A phenylalanine on a surface loop, surrounded by side chains from the binder, was the landmark of this site. It belonged to our target, the F5/8 type C domain of discoidin-1 subunit A from Dictyostelium discoideum, and the binder was a helical miniprotein of 75 residues. Every structure and outcome here was predicted by computation, and none was tested by experiment.

The target sequence was: STQGLVQLLANAQCHLRTSTNYNGVHTQFNSALNYKNNGTNTIDGSEAWCSSIVDTNQYIVAGCEVPRTFMCVALQGRGDADQWVTSYKIRYSLDNVSWFEYRNGAAVTGVTDRNTVVNHFFDTPIRARSIAIHPLTWNGHISLRCEFYTQ

The starting binder was: MSKKKYLTPQEQREKANEIYNKLAEFFKEEGIDVSKEELEDLYDLAINDVDIADFTDEIMEEKKKEAKEEVLRRR

Co-folded model of the target and the binder:
Amino acid sequence: STQGLVQLLANAQCHLRTSTNYNGVHTQFNSALNYKNNGTNTIDGSEAWCSSIVDTNQYIVAGCEVPRTFMCVALQGRGDADQWVTSYKIRYSLDNVSWFEYRNGAAVTGVTDRNTVVNHFFDTPIRARSIAIHPLTWNGHISLRCEFYTQ
Amino acid sequence: MSKKKYLTPQEQREKANEIYNKLAEFFKEEGIDVSKEELEDLYDLAINDVDIADFTDEIMEEKKKEAKEEVLRRR
């Protein structure tokens, strides 16, 4: 349960960057959990971040001004198309120079549909300034919505 | 006295939309016909190296100029 935890992205505590974007209307700006296009914005495109390149070198990374204790990552698929990440790995860094792989790079189970949110509670809370989702397998395309939770 | 360091998802999308629309209007004012696909690409180029929260009017003018140069270079 995420009860009592704080959403880092929704509360403007960290910001997202991506490895590639399919184009300017498929960016991390459309990747908030449960994001839906409202039909009035010219940047409405995908209901998700979508990569440009479809391979295992893609990532979306949350960067925070100060170290945070990450308790959980939430993943969701793309809302307006049958695209979602079915497994991924987590990398993180305290100093943005040395990066470490959660579970030694072992896959974490992702989602299996457009809209169901799957929460993964880390085996041990991760202390970091940056934490990245690296898709490993997917349905259709590398497309996701996400959130990170702290205490 | 705290300054906002980051934007909420809604604020980010609002700012991103503003930037996109300003770029579209710029090309219209310049009489340069760009397709929707071209505009989306030029917009992505404009925002890819600047934190959206730090996107000032001065940066906007720089990005308009860069985008125009890029369109003309491609043609």

That landmark was target Phe29, and against it lay binder Gln12, Arg13, Ala16, Ile47 and Ile52. Elsewhere, binder Tyr6 rested by target His15 and Glu65, the first helix ran past target Thr42 and Ile43, and the second met target Asn23 and Gly24. Each trial mutated the best design so far, which I'll call the template. Mutated positions always belong to the binder.

Trial 1 was Arg13→Tyr, which, relative to the template, was predicted to bind worse. From the first helix, arginine had lain against target Phe29, Tyr35 and Ile43, whereas the tyrosine variant could not be placed reliably. Perhaps a rigid, neutral ring was a poor substitute for a flexible, positively charged chain.

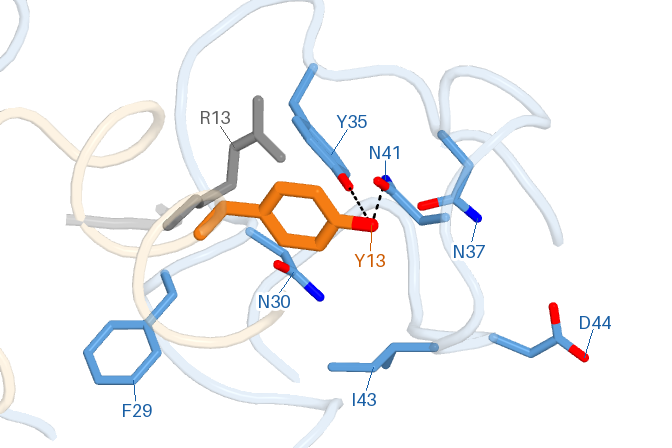
Arg13→Tyr, with the old side chain in gray, the new in orange, and target residues, including Phe29, Tyr35 and Ile43, in blue. Only one of the repeated predictions is pictured each time, with dashes for its possible hydrogen bonds; the discussion ignores those that don't recur across predictions.

In trial 2, Gln10→Glu/Asp44→Asn/Thr56→Asp was expected to improve binding greatly, and it became the template. On the second helix, Asn44 kept the aspartate's contacts with target Asn23 and Gly24 and added hydrogen bonds to target Asn21, including its backbone. An amide can donate hydrogen bonds, which a carboxylate cannot. Positions 10 and 56 made no lasting contact before or after, while binder Leu7 and Gln12 now reached target His15. Since the mutations came together, none could take the credit alone.

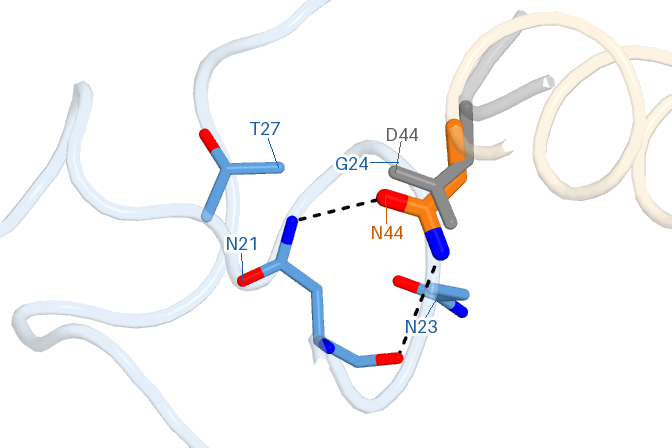
Asp44→Asn beside target Asn21, Asn23, Gly24 and Thr27.

Trial 3 compared the template with Asn44→His, and neither emerged as the better predicted binder. Histidine still hydrogen-bonded to target Asn21 and touched Asn23 and Gly24, though the bond to the Asn21 backbone was gone. That bond seemed dispensable, but the template kept its asparagine.

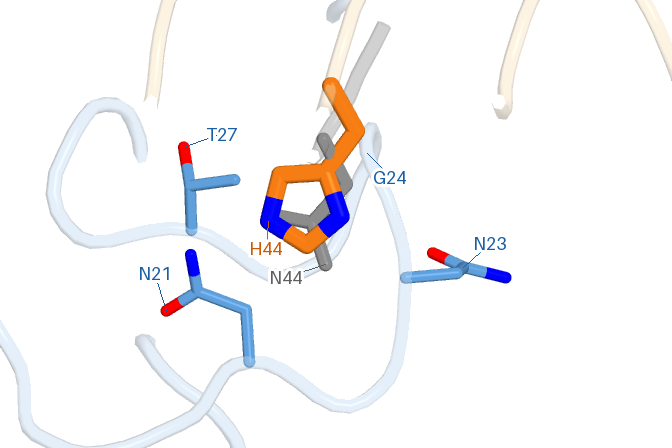
Asn44→His beside target Asn21, Asn23 and Gly24.

Under Tyr43→Phe, in trial 4, predicted binding was better, and the mutation was carried forward. Both rings sat on the second helix against target Gly24 and Ile43, and binder Ile47 regained contact with target Phe29. A hydroxyl is costly to bury without a partner, so removing it may have suited this largely nonpolar spot.

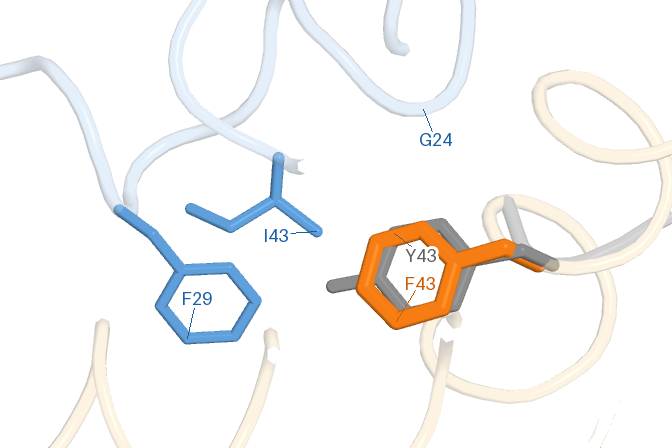
Tyr43→Phe with target Gly24, Phe29 and Ile43.

Trial 5 set Asp51→Phe against the new template, and its computed binding was inferior. This loop aspartate had hydrogen-bonded to target His15. The ring touched target His15, Leu16, Arg17 and Gly63 but could not make that bond. New hydrogen bonds appeared elsewhere, so the interface grew broader, yet apparently not in a way that made up for the lost polar pairing.

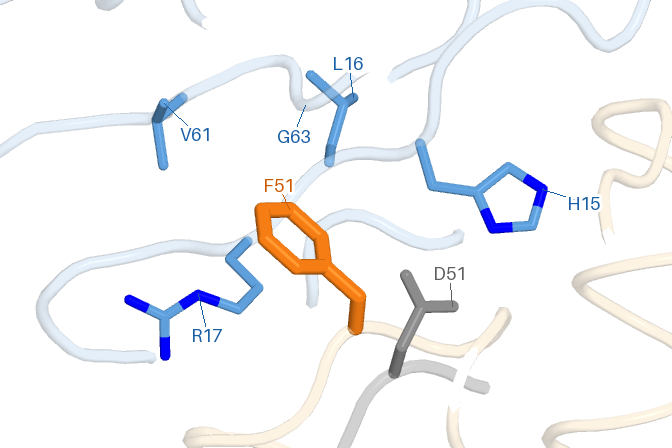
Asp51→Phe with target His15, Leu16, Arg17 and Gly63.

Trial 6 tried Asp51→Glu, which by prediction probably bound about as well as the template. Glutamate no longer nestled against target His15 but kept the hydrogen bond, suggesting that the acidic group mattered more than the chain length. Asp51 stayed.

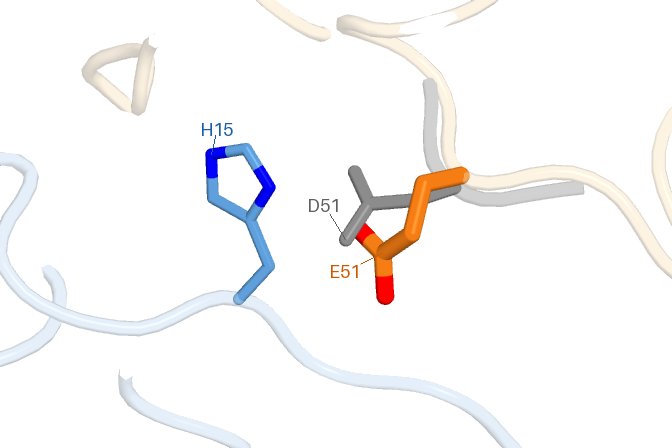
Asp51→Glu next to target His15.

In trial 7, Asn44→Asp was expected to leave binding essentially as it was, and it was not adopted. Aspartate kept a hydrogen bond to target Asn21 while losing the bond to its backbone and the contact with target Gly24. Notice that this undid part of trial 2. In this template, at least, the earlier gain did not appear to depend on the amide.

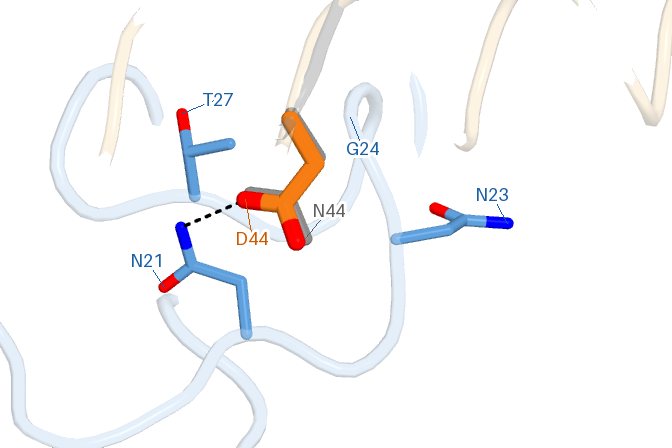
Asn44→Asp beside target Asn21, Asn23 and Gly24.

In trial 8, between the template and Thr8→Ile/Gln12→Leu/Arg13→Leu, the better predicted binder was the template, by far. Thr8, in a loop, had only grazed the target. Gln12 had lain against target His15 and Phe29, and Arg13 by now formed a salt bridge with target Asp44. The variant had no dependable placement. Losing the arginine was a plausible cause, as in trial 1, though the other mutations may have contributed.

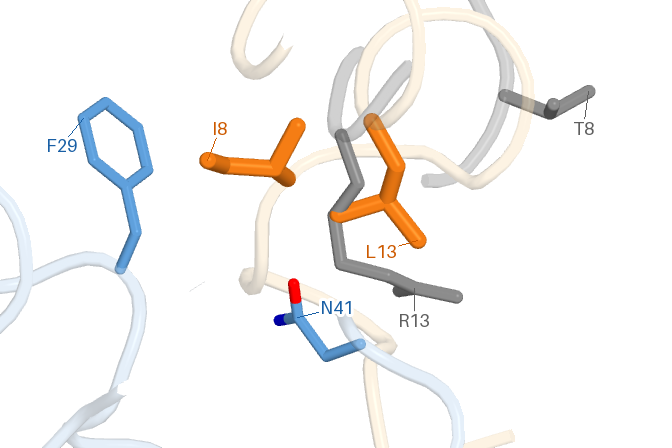
Arg13→Leu and Thr8→Ile, with the old binder overlaid on the new pose, near target Phe29 and Asn41.

With Tyr6→Thr, in trial 9, modelled binding was practically unaffected. The loop tyrosine had covered target Ala12 through His15, plus Cys64 and Glu65, and hydrogen-bonded to the Glu65 backbone. Threonine reached only Ala12. New contacts, from binder Lys5 to target Glu65 and binder Asn48 to target Thr18, may have compensated, or the ring contributed less than its footprint suggested. Tyr6 remained.

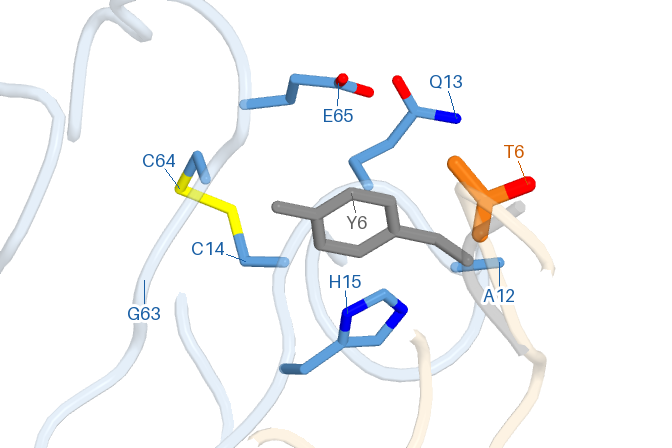
Tyr6→Thr with target Ala12, His15, Cys64 and Glu65.

Trial 10 set Tyr6→Phe against the template, and their predicted binding was hard to tell apart. The ring kept its packing and lost the hydrogen bond to the backbone of target Glu65, so that bond seemed to be worth little. The template stood.

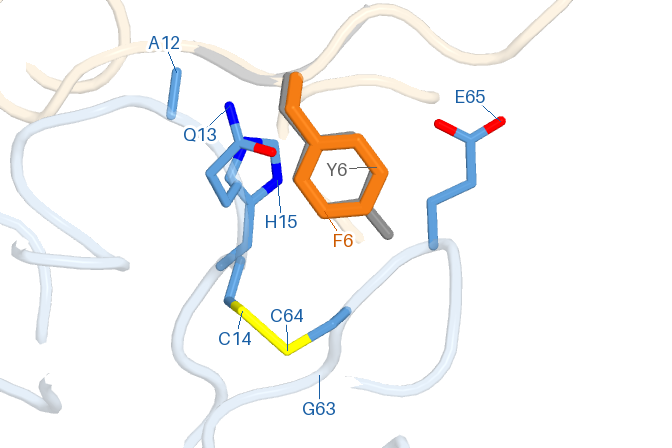
Tyr6→Phe with target Ala12, His15, Cys64 and Glu65.

Trial 11 was Ile19→Val, which was predicted to bind slightly better than the template and replaced it. Neither side chain, on the first helix, held a contact with the target, and binder Leu7 stopped leaning on target His15. The contacts did not explain this small gain.

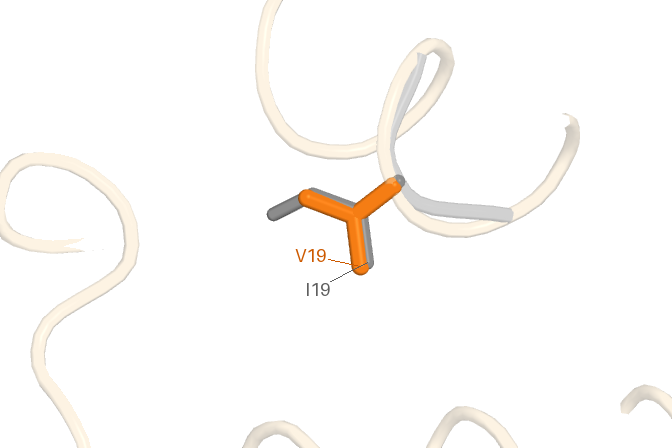
Ile19→Val, with no target residue near enough to be drawn.

In trial 12, Lys5→Ser/Gln12→Ile/Asp51→Pro was expected to weaken binding. Position 5 only brushed target His15 either way, and isoleucine kept glutamine's contacts with target His15 and Phe29. Proline, however, gave up the hydrogen bond to His15, and binder Arg13 lost its salt bridge to target Asp44. Either loss could have mattered, as could proline's constraint on the loop.

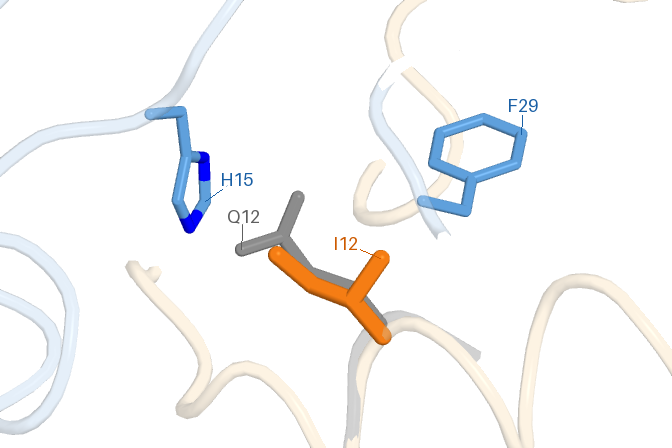
Gln12→Ile with target His15 and Phe29.

In trial 13, of the template and the Phe43→Leu variant, neither was the clearly better predicted binder. Leucine still touched target Gly24 but no longer target Ile43, where binder Asn17 gained contacts. A smaller nonpolar side chain seemed sufficient, although Phe43 was retained.

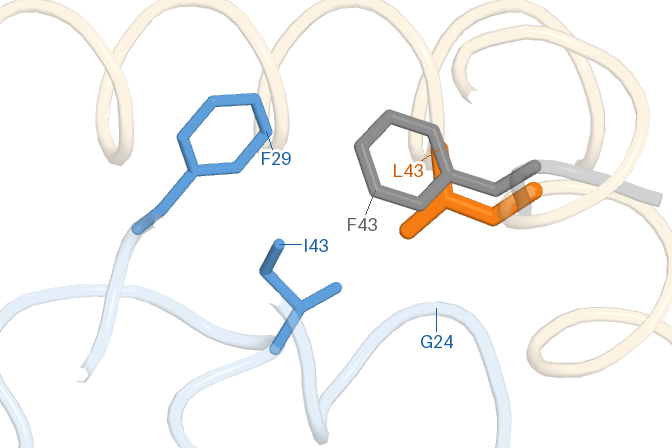
Phe43→Leu with target Gly24, Phe29 and Ile43.

Under Tyr6→Phe/Glu40→Leu/Asn44→Asp, in trial 14, computed binding was worse. Phe6 kept the ring contacts, and binder Asp44 kept a hydrogen bond to target Asn21. On the second helix, Glu40 had hydrogen-bonded to target Asn23 and, backbone to backbone, to Gly24, whereas leucine merely rested against Gly24 and Val25. Binder Arg13 also lost its salt bridge, and binder Asn17 a hydrogen bond to target Thr42. Because the other mutations had been neutral singly, suspicion fell on Leu40, though it was never tried alone.

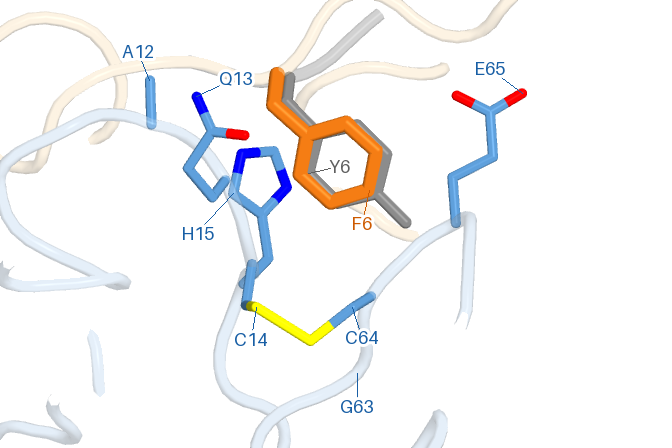
Tyr6→Phe near target Ala12, Gln13, His15 and Glu65.

Trial 15 set Lys4→Leu/Asn44→Met/Asp51→His against the template, and its predicted binding was far inferior. In the opening loop, leucine settled on target Glu65, which lysine had only skimmed. Methionine touched target Asn21 and Asn23 without hydrogen bonding, and histidine scarcely reached target His15. Binder Asn17 again lost a bond to target Thr42. Shedding these polar contacts together may explain the size of the drop.

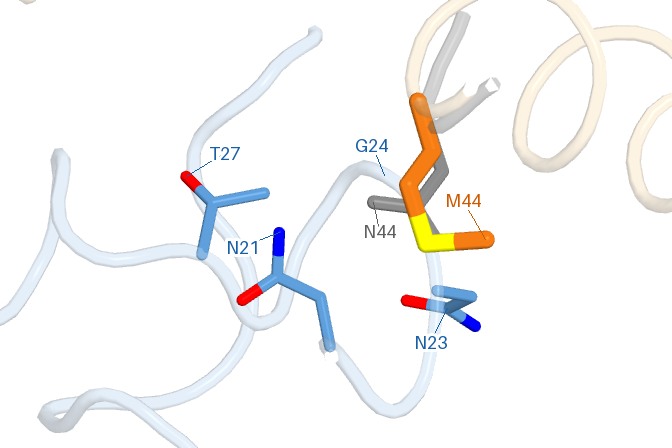
Asn44→Met beside target Asn21, Asn23 and Gly24.

Trial 16 repeated Asn44→Asp, now with Val19 present, and it was predicted to bind about the same as the template. As before, a hydrogen bond to target Asn21 survived while the backbone bond and the contact with target Gly24 went. Binder Ser2 and Lys3 picked up hydrogen bonds to target Glu65, with no evident net benefit, and Asn44 stayed.

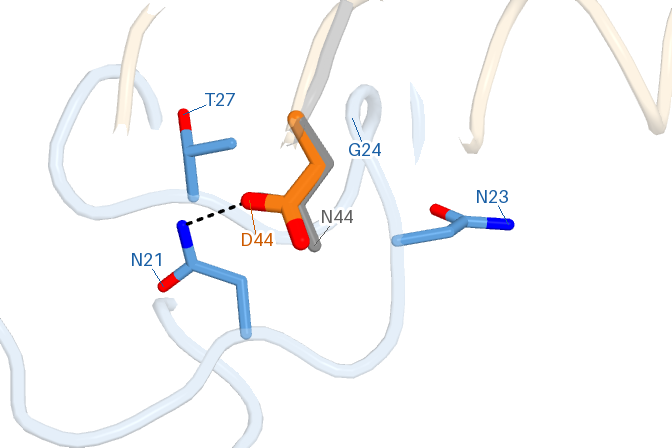
Asn44→Asp near target Asn21, Asn23, Gly24 and Thr27.

In trial 17, Tyr6→Phe/Phe27→Leu/Asn44→Tyr was expected to weaken binding. Phe6 again kept its packing without the hydrogen bond, and position 27, on the first helix, had no regular target contact in either form. Tyr44 still bonded to the backbone of target Asn21 but lost the other bond to that residue and the contact with target Gly24. Binder Asn17 lost a bond to target Thr42, and binder Ile47 left target Phe29. Extra bulk at 44 or altered packing within the binder at 27 might have shifted the helices.

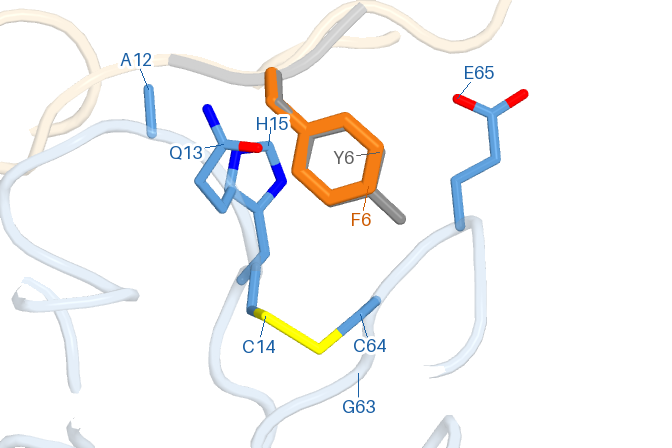
Tyr6→Phe near target Cys14, His15, Cys64 and Glu65.

The best design overall was therefore the template from trial 11. It carried Gln10→Glu/Ile19→Val/Tyr43→Phe/Asp44→Asn/Thr56→Asp, had a confidently modelled interface, and was predicted to bind far better than the start.

Its sequence was: MSKKKYLTPEEQREKANEVYNKLAEFFKEEGIDVSKEELEDLFNLAINDVDIADFDDEIMEEKKKEAKEEVLRRR

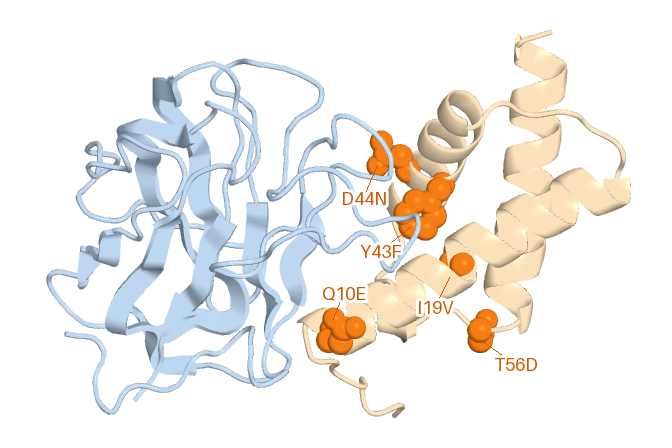
The whole final complex, with the target in pale blue, the binder in pale orange, and side chains that differ from the start as orange spheres.

So what did this target want? The predictions favored a binder that surrounded target Phe29 with Gln12, Arg13, Ala16, Ile47 and Ile52, with the arginine also pairing with target Asp44. They favored a nonpolar side chain, phenylalanine or leucine, at binder position 43. Around that center they favored polar partners: aspartate or glutamate at 51 for target His15, asparagine, aspartate or histidine at 44 for target Asn21, and, on less direct evidence, Glu40 for target Asn23 and Asn17 for target Thr42.

Binder position 6 was tolerant despite its broad footprint. Away from the contacts, Val19 helped slightly, and Glu10 and Asp56 came with the largest gain, although their share was never isolated. The predictions argued against tyrosine at 13 or 43, against phenylalanine at 51, and against combinations that traded the binder's hydrogen bonds and salt bridge for greasier contact.